# A nanobody against a bacterial Fic-like C-terminal domain: reading the interface one change at a time

A phenylalanine stands out on the helical face where this nanobody docks. It is a large, greasy aromatic side chain with lysine and glutamate close by in the sequence, and much of the binder's third loop gathers around it. The target is the Filamentation induced by cAMP protein Fic-like C-terminal domain-containing protein, from Bacteria.

Target sequence: MNTGQVTGEIKKLVQVCISELSRKELQSKLKLKHRDNFTDKYLKPALEAGFIEMTIPEKPRSSKQKYRLTIKGKSILEVIVYNKFMKEVVK

Starting nanobody: QVQLVESGGGLVQAGGSLRLSCAASGRTISDYGMGWFRQAPGKERESVAAIYSYGGGTHYADSVKGRFTISRDNSKNTVYLQMNSLKPEDTAVYYCAAWTLSEDDPDGVESYWGQGTQVTVSS

Backbone model:
Amino acid sequence: MNTGQVTGEIKKLVQVCISELSRKELQSKLKLKHRDNFTDKYLKPALEAGFIEMTIPEKPRSSKQKYRLTIKGKSILEVIVYNKFMKEVVK
Amino acid sequence: QVQLVESGGGLVQAGGSLRLSCAASGRTISDYGMGWFRQAPGKERESVAAIYSYGGGTHYADSVKGRFTISRDNSKNTVYLQMNSLKPEDTAVYYCAAWTLSEDDPDGVESYWGQGTQVTVSS
Repeated sequence: MNTGQVTGEIKKLVQVCISELSRKELQSKLKLKHRDNFTDKYLKPALEAGFIEMTIPEKPRSSKQKYRLTIKGKSILEVIVYNKFMKEVVK
Repeated sequence: QVQLVESGGGLVQAGGSLRLSCAASGRTISDYGMGWFRQAPGKERESVAAIYSYGGGTHYADSVKGRFTISRDNSKNTVYLQMNSLKPEDTAVYYCAAWTLSEDDPDGVESYWGQGTQVTVSS
């Protein structure tokens, strides 16, 4: 699909990032208990690859910080959803 | 939750045109993938065209490229299929479909189908 590596972790993160959500909300939706694992395997890679972005990038540590899908993230999400749908259609 | 109703089918001579409409109700479809599928008697249902919610991306079956155009009007909660240069091989029941991620299962897909509209192309 694209030139970058899209890990299973990034795919799962984009599927739960359905609005502007905090780190805790995203971690909770992924049912992950360990913050360092979530940050290192999900959040940072998705930010670096440009699939999600901060809503307050000038204050990275803000207690009000939230994350949302970029256009790149939305595009990947739509492909993921379409592929899942087509698997349901094709037995 | 979402009801899809197709319209615009009918009998048309080869070379003619038809425009199918799929009106959605129950929920706004602005963030749903939408598409048209068709099934001729004795054949498997096949994808005809799909349109994504963002960026206006589309996909077409090779057999309809250049002849069919899918579009959506989110303000009317409706998706369209403009069918030009129709051939007898296009004869089928055409189904509208909508899909999105499941709210309760991030690995799941919610999908909805219309009842279908018959398109018959005579030679």

Numbering runs sequentially along each chain as shown, so the nanobody numbers do not follow an antibody scheme. Both the structures and the effects on binding were computed, the latter from how a structure prediction model rated the interface; nothing was measured.

The phenylalanine is the target's F85. In the starting design it was touched by the binder's A97, W99, V109 and S111 from CDR3, and by F37 and W113 from the framework. W99 also reached the target's V81 and Y82, while L101 covered Q15 and V81. On the other side of the site, CDR2 residues Y52, S53 and Y54 met the target's E78, and A50 rested on Y82. At the edge, the binder's P106 and D107 held the target's K84. Each mutant below was built on the incumbent, the best design up to that point, which at the outset was the starting nanobody.

## 1. S53->I and V109->I

S53, in CDR2, hydrogen-bonded to the target's E78 through both its backbone and its side chain. V109, in CDR3, lay against the target's K84 and F85. The mutant changed both residues to isoleucine.

Together the mutations were predicted to be harmless, with no real change in rank, and the incumbent stayed. I53 kept the backbone hydrogen bond and traded the side-chain one for packing against E78. I109 added V81 to its neighbors, but the backbone hydrogen bonds from P106 and D107 to K84 disappeared. A likely reading is that extra greasy contact offset the lost polar ones.

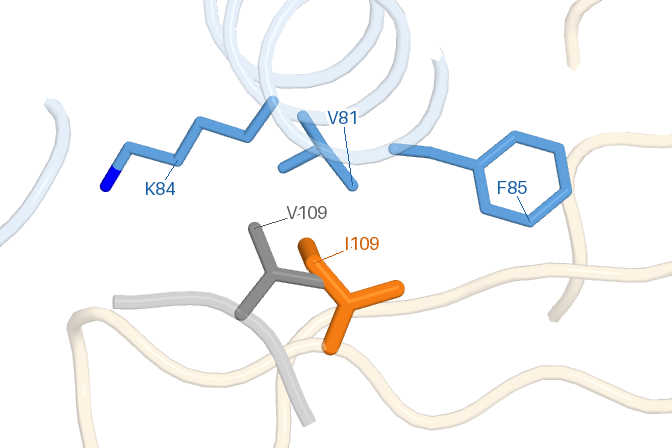
Close-up of V109->I, with the old side chain in gray, the new one in orange and the target's V81, K84 and F85 in blue. The close-ups each come from a single predicted structure, whose polar contacts are dashed; the description keeps to bonds found in a majority of the models.

## 2. Y54->F and V109->A

Y54, in CDR2, packed against the target's E78 and hydrogen-bonded to it through its backbone. V109 again started from its contacts with K84 and F85. Here the tyrosine lost its hydroxyl and the valine was trimmed to alanine.

This mutant ranked level with the incumbent, which was kept. F54 lay against the target's K74 and E78 without the backbone hydrogen bond. A109 still touched K84 and F85, and its backbone gained a hydrogen bond to E88, while D107 lost both its links to K84. Since F54 kept the aromatic ring, the hydroxyl was probably not essential.

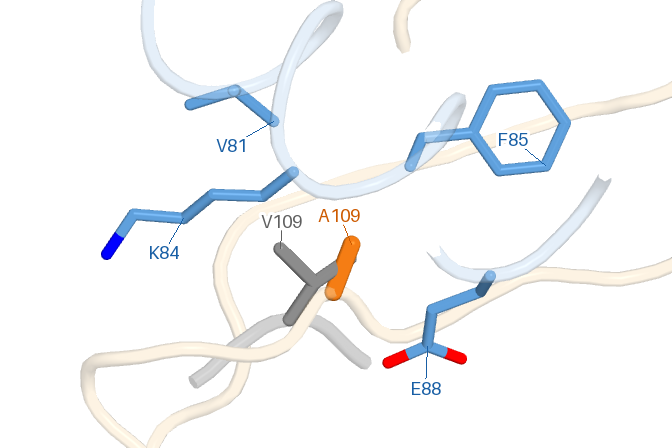
Close-up of V109->A beside the target's V81, K84, F85 and E88.

## 3. W99->T, D107->N and S111->D

Three CDR3 residues changed at once. W99 covered the target's V81, Y82 and F85; D107 formed a salt bridge and a backbone hydrogen bond with K84; S111 sat against F85. The replacements were a small polar threonine, a neutral asparagine and a charged aspartate.

The mutant was predicted to bind far more weakly, and the incumbent remained in place. The model no longer settled on a dependable arrangement, so there are no new contacts to interpret. Losing a large aromatic surface and placing a charge near F85 are both plausible causes, but the three mutations cannot be separated here.

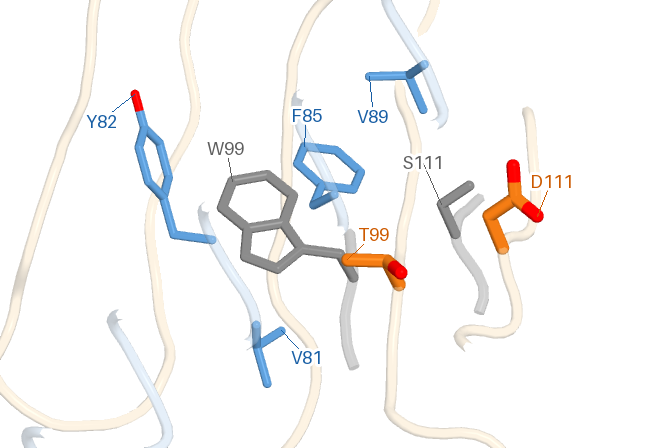
Close-up of W99->T and S111->D near the target's V81, Y82, F85 and V89.

## 4. Y54->H, W99->M and P106->Y

Y54 touched the target's E78, W99 spanned V81, Y82 and F85, and P106 in CDR3 offered a backbone hydrogen bond to K84. The mutant carried histidine, methionine and tyrosine at these positions.

The modelled interaction became much weaker, and the incumbent was retained. Again the complex was not placed reliably, which leaves no trustworthy contacts. Methionine is greasy but not aromatic, so it may not replace tryptophan's broad ring surface; the histidine and the tyrosine could equally have contributed.

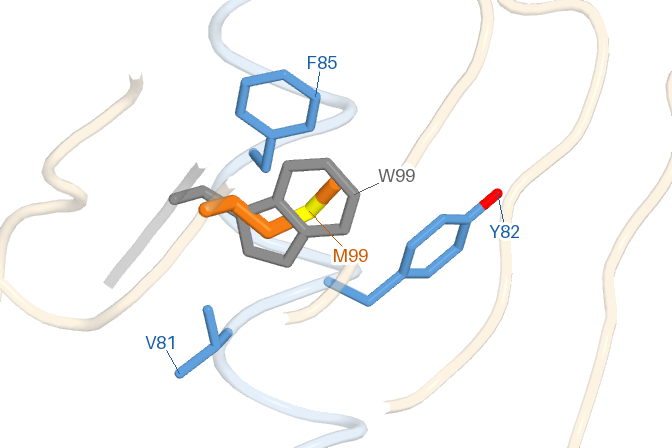
Close-up of W99->M against the target's V81, Y82 and F85.

## 5. Y52->G

Y52, in CDR2, packed against the target's E78 and Y82. This single mutation removed the whole side chain, leaving glycine.

It was predicted to be helpful: the mutant ranked clearly better and became the new incumbent. G52 had only marginal contact with E78. The tyrosine's contacts were therefore probably dispensable, although the contacts alone do not explain why losing them should bring a gain.

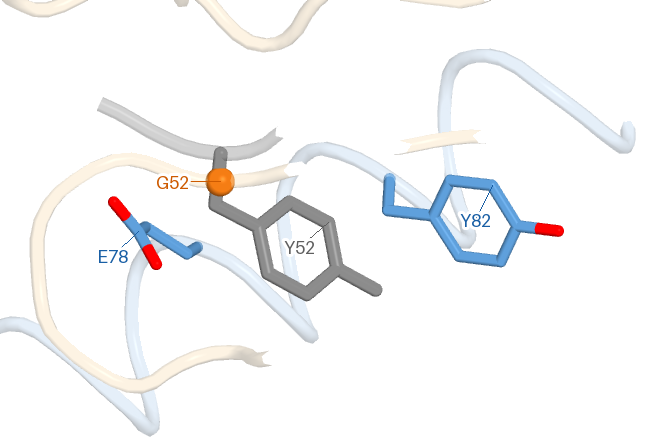
Close-up of Y52->G at the target's E78 and Y82.

## 6. W99->L and D107->Q

With G52 in place, W99 still covered the target's V81, Y82 and F85, and D107 still paired with K84. Leucine replaced the tryptophan and neutral glutamine replaced the aspartate.

The pair was predicted to weaken binding severely, so the G52 design stayed as the incumbent. No reliable pose emerged. Leucine is hydrophobic but smaller than tryptophan and without its aromatic ring, which may be what this patch missed; the loss of charge at 107 is a second possibility that this mutant cannot exclude.

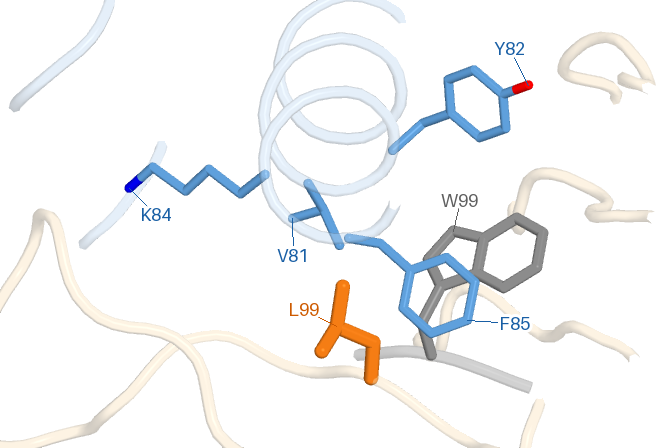
Close-up of W99->L with the target's V81, Y82, K84 and F85.

## 7. A50->G

A50, at the start of CDR2, rested its small methyl group on the target's Y82. The mutation took that methyl away.

The effect was predicted to be neutral, and the incumbent was unchanged. G50 had no lasting contact with the target. Elsewhere, V109 picked up E88 while D107 lost its salt bridge to K84. One methyl group is a small surface to lose, which probably explains the muted response.

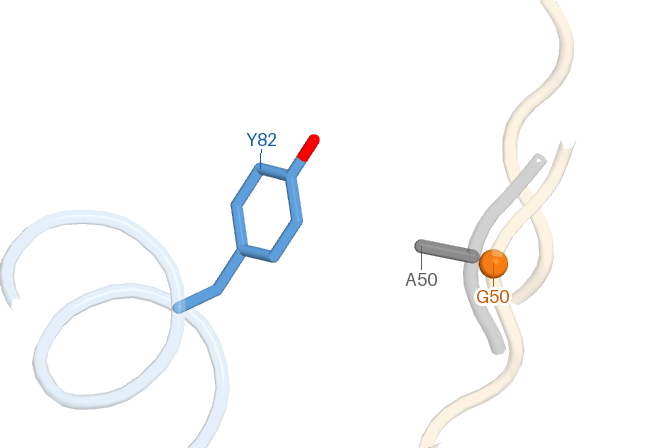
Close-up of A50->G next to the target's Y82.

## 8. G52->R and S53->K

In the incumbent, G52 only grazed the target's E78, and S53 held that residue through a backbone hydrogen bond. Both were exchanged for long, positively charged side chains.

Neither a gain nor a loss of note was predicted, and the incumbent was kept. R52 packed against E78 and hydrogen-bonded to S75; K53 kept its backbone hydrogen bond and added packing on E78. A50 lost its contact with Y82. Positive charge suits a glutamate, but the added contacts were apparently balanced by costs elsewhere.

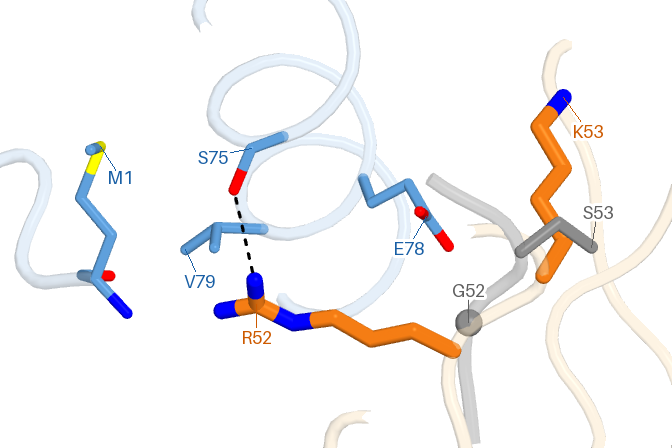
Close-up of G52->R and S53->K near the target's M1, S75, E78 and V79.

## 9. A97->M and L101->I

A97, in CDR3, lightly touched the target's F85. L101, further along the loop, packed against Q15 and V81. The mutant put a longer methionine at 97 and isoleucine, a branched isomer of leucine, at 101.

It ranked far worse, and the incumbent held its place. The model gave no arrangement firm enough to read contacts from. The added bulk at 97 or the altered shape at 101 may have been poorly accommodated, and nothing here tells the two apart.

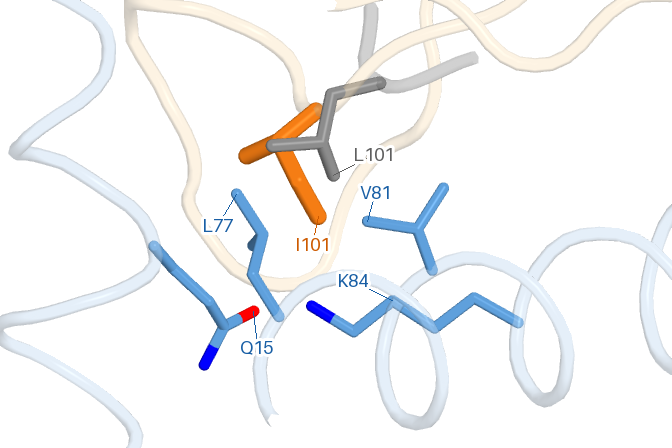
Close-up of L101->I beside the target's Q15, L77, V81 and K84.

## 10. G57->R, W99->F and L101->P

G57, in CDR2, had no steady contact with the target. W99 covered V81, Y82 and F85, and L101 covered Q15 and V81. The replacements were arginine, phenylalanine and proline.

This mutant was predicted to bind more weakly, though the drop was not among the largest, and the incumbent carried on. R57 made only slight contact with the target's M1, E78 and V79. F99 kept Y82 and F85 but not V81, and P101 kept V81 but not Q15. S47, a framework residue, gained M86. The reduced greasy contact from positions 99 and 101 may have mattered, but the three mutations were not separated.

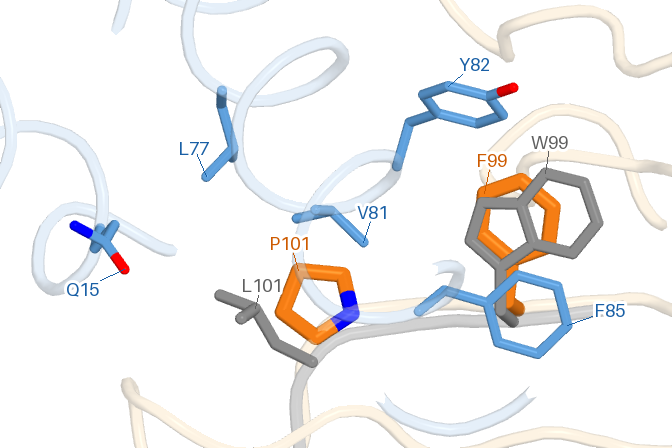
Close-up of W99->F and L101->P with the target's Q15, L77, V81, Y82 and F85.

## 11. A50->M, Y54->W and D107->Y

A50 sat on the target's Y82. Y54 packed against K74 and E78 and hydrogen-bonded to E78 through its backbone, and D107 held K84 with a salt bridge and a backbone hydrogen bond. All three received larger side chains.

Overall the mutations were predicted to be harmless, with no meaningful shift from the incumbent, which stayed. M50 remained on Y82. W54 packed against K74 and L77 and kept its backbone hydrogen bond. Y107 reached K12 and Q15, retaining the backbone hydrogen bond to K84 but not the salt bridge, and P106 gained V16. New packing probably made up for the lost charge pair.

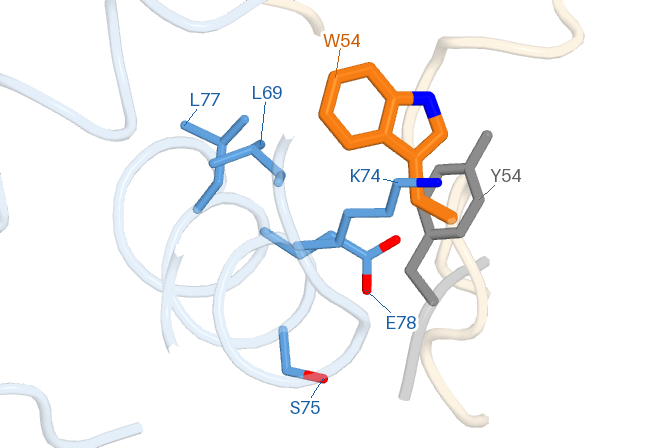
Close-up of Y54->W around the target's L69, K74, S75, L77 and E78.

## 12. W99->F

This mutant tested position 99 alone. W99 packed against the target's V81, Y82 and F85, and phenylalanine kept an aromatic ring while shedding some size.

The mutation was predicted to be neutral, and the incumbent remained. F99 still lay on Y82 and F85 but lost V81, while the framework's S47 gained M86. The retained aromatic character probably preserved most of what mattered.

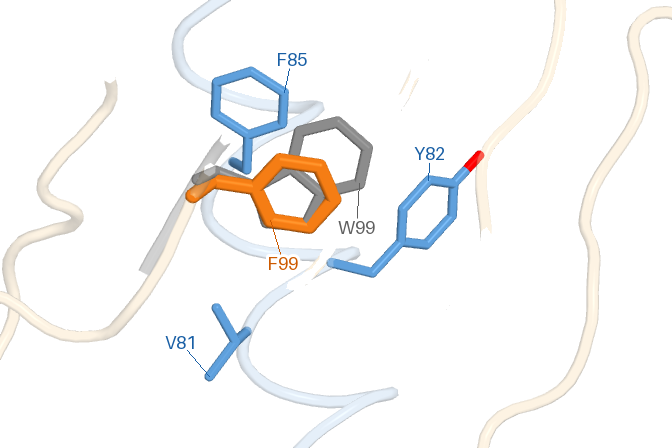
Close-up of W99->F at the target's V81, Y82 and F85.

## 13. G56->R

G56, in CDR2, gave a backbone hydrogen bond to the target's E78. Arginine brought a long, charged side chain to the same spot.

Its predicted effect was negligible, so the incumbent did not change. R56 packed against I71, and the hydrogen bond to E78 was no longer seen. The new packing may have paid for the lost hydrogen bond.

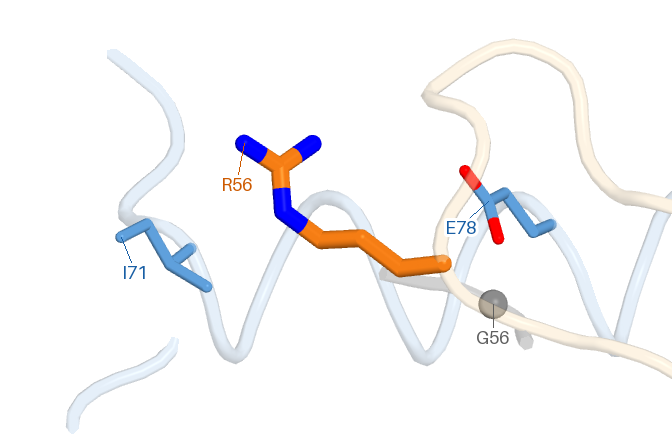
Close-up of G56->R with the old binder laid onto the new pose, beside the target's I71 and E78.

## 14. G55->L and W99->F

G55, in CDR2, hydrogen-bonded to the target's S75 through its backbone. W99 covered V81, Y82 and F85. The mutant combined leucine at 55 with phenylalanine at 99.

The pair was predicted to strengthen binding clearly, and it became the new incumbent. L55 packed against I71, K74 and S75, and its backbone now hydrogen-bonded to E78. F99 kept all three aromatic-patch contacts, S47 gained M86, Y54 gained L77, and G57 gained a backbone hydrogen bond to E78. Because W99->F had been neutral alone on the same background, the gain points to L55, either by itself or in combination with F99. Its greasy side chain probably supplied contact that glycine could not.

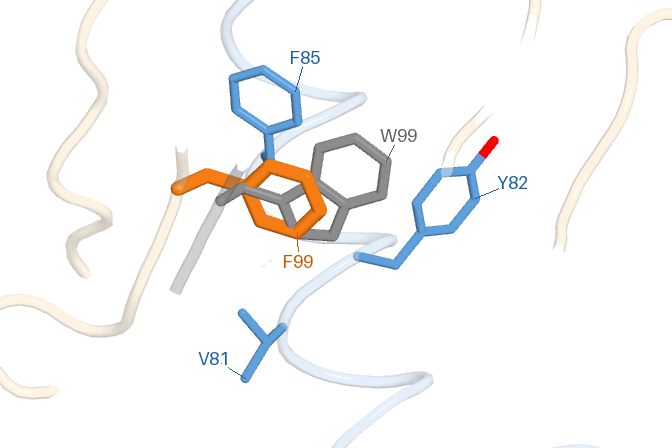
Close-up of W99->F, from the mutant that also carried G55->L, with the target's V81, Y82 and F85.

## 15. Y54->R and G57->S

Y54 now packed against the target's K74, L77 and E78, with a backbone hydrogen bond to E78. G57 gave another backbone hydrogen bond to E78. Arginine replaced the tyrosine, and serine replaced the glycine.

The mutant ranked worse by a plain margin, leaving the incumbent in place. Yet R54 kept every listed contact, S57 added a side-chain hydrogen bond to E78, and A97 packed more firmly on F85. The contacts therefore do not account for the drop. The loss of an aromatic ring and the placing of positive charge near K74 are possible reasons, but the serine cannot be ruled out.

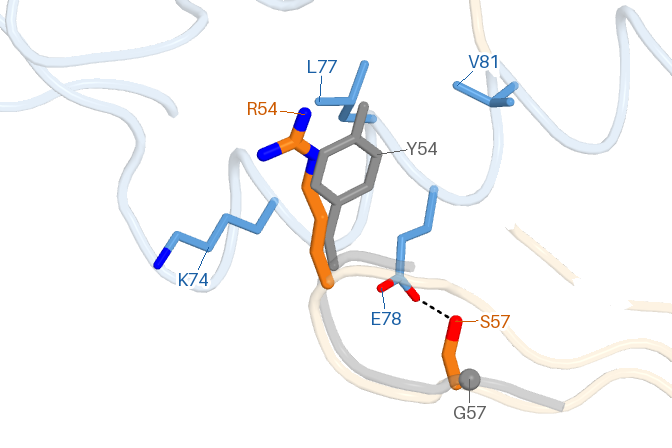
Close-up of Y54->R and G57->S near the target's K74, L77, E78 and V81.

## 16. T100->R, E103->R and V109->I

T100, in CDR3, made slight contact with the target's V81. E103, in the same loop, had no steady contact, and V109 packed against K84 and F85. Two arginines and an isoleucine were introduced.

The modelled interaction got stronger, and this mutant became the incumbent. Its contacts hardly moved: R100 still only brushed V81, R103 still touched nothing consistently, and I109 kept K84 and F85. The contact pattern does not explain the improvement, nor does it show which of the three mutations was responsible.

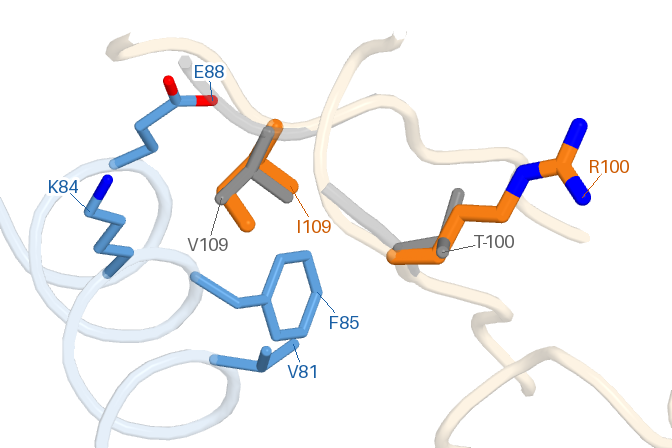
Close-up of T100->R and V109->I with the target's V81, K84, F85 and E88.

## 17. D107->S

In this incumbent, D107 had only slight contact with the target's K84. Serine removed its negative charge and shortened the side chain.

The mutation was predicted to be harmless, and the incumbent stayed. S107 remained in the same marginal contact with K84. With little interaction there to begin with, losing the charge probably cost little.

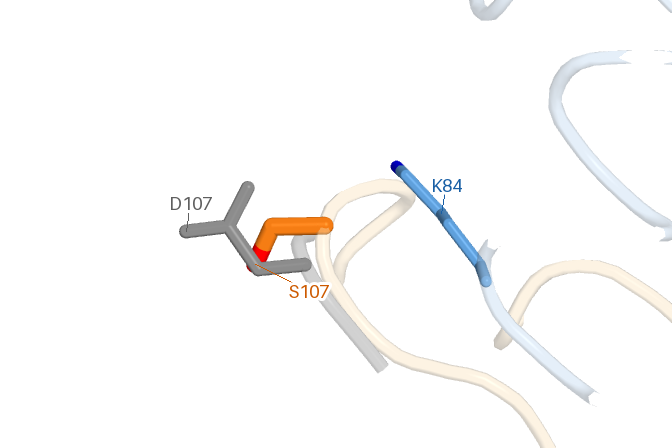
Close-up of D107->S beside the target's K84.

## 18. F99->P and L101->Q

F99 packed against the target's V81, Y82 and F85, and L101 against Q15 and V81. The mutant replaced the aromatic with proline and the leucine with polar glutamine.

It was predicted to be severely harmful, and the incumbent was retained. The complex lost any dependable pose. Both mutations took hydrophobic surface from the middle of CDR3, a plausible cause, though their separate shares remain unknown.

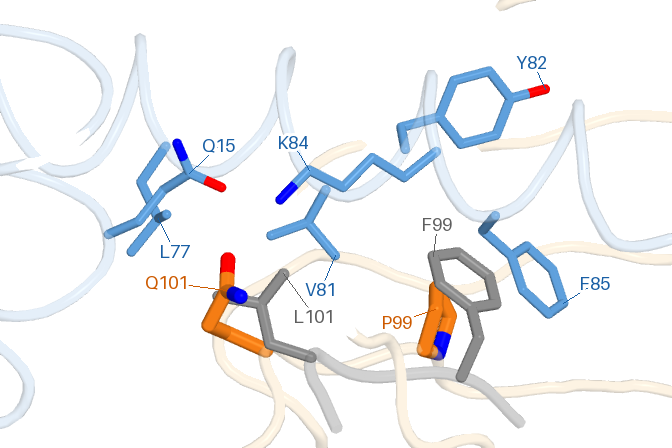
Close-up of F99->P and L101->Q around the target's Q15, L77, V81, Y82, K84 and F85.

## 19. G57->Y, A97->T and D107->E

G57 hydrogen-bonded to the target's E78 through its backbone, A97 packed against F85, and D107 lightly touched K84. Tyrosine, threonine and glutamate took their places.

The combination ranked about even with the incumbent, which was not replaced. Y57 packed against S75 and E78, hydrogen-bonded to S75 and kept its backbone hydrogen bond to E78. T97 stayed on F85, E107 formed a salt bridge with K84, and P106 gained V16, but S53 lost its backbone hydrogen bond to E78. The added polar contacts were probably offset by losses such as that one.

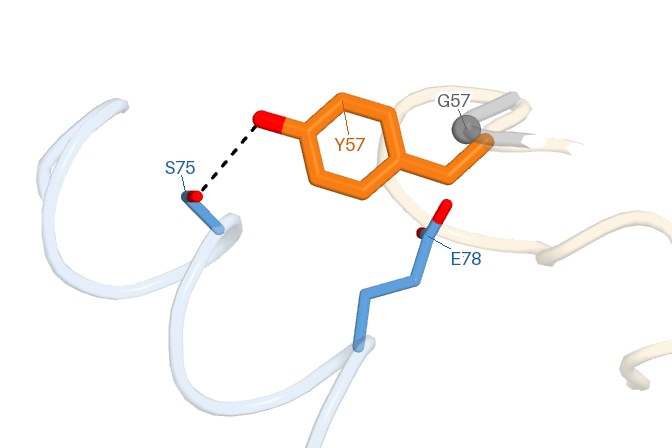
Close-up of G57->Y with the target's S75 and E78.

## The final design

The best design was the mutant carrying T100->R, E103->R and V109->I on top of the earlier Y52->G, G55->L and W99->F. It ranked far better than the starting nanobody, and its predicted interface was confident. Whether it binds in reality is unknown.

Final nanobody: QVQLVESGGGLVQAGGSLRLSCAASGRTISDYGMGWFRQAPGKERESVAAIGSYLGGTHYADSVKGRFTISRDNSKNTVYLQMNSLKPEDTAVYYCAAFRLSRDDPDGIESYWGQGTQVTVSS

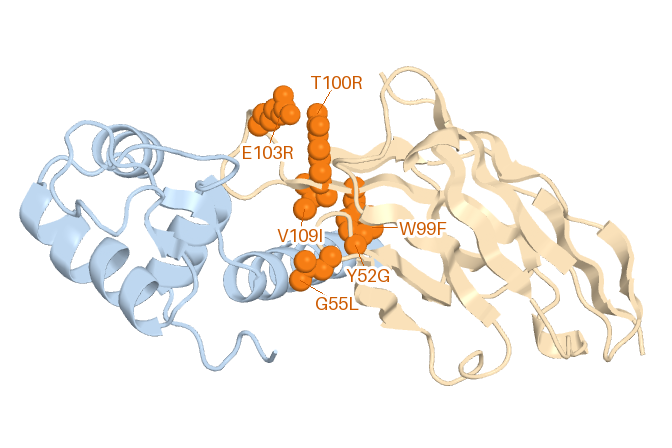
The whole final complex, with the target in pale blue, the binder in pale orange and the side chains that differ from the start shown as orange spheres.

## What this target wants from a binder

The predictions favor a greasy, aromatic center. Position 99 should carry a large aromatic side chain over the target's V81, Y82 and F85. Tryptophan and phenylalanine both served, whereas threonine, methionine, leucine and proline appeared only in mutants that collapsed, always with other mutations. Leucine at 101, against Q15 and V81, is best left alone: isoleucine, proline and glutamine all came with losses, though never in isolation. Around F85, position 109 accepted alanine, valine or isoleucine. Position 97 accepted alanine or threonine, while methionine there is suspect but unproven. Aspartate at 111 is a similar unresolved risk. F37 and W113 also touch F85, but were never varied.

In CDR2, the predictions favor leucine at 55, packed beside K74 and S75, with the loop's backbone hydrogen-bonding to E78. An aromatic residue at 54 is the safer choice, since histidine and arginine appeared only in weaker mutants, again in company. Glycine at 52 was preferred to tyrosine. Positions 50, 53 and 56 were forgiving, and 57 tolerated tyrosine, while its arginine and serine versions remain unresolved.

Near K84, a negative charge at 107 is optional: serine was harmless alone, and tyrosine and glutamate were tolerated in combinations. The arginines at 100 and 103 came with a gain that their contacts do not explain, so they are worth testing separately before being treated as a rule.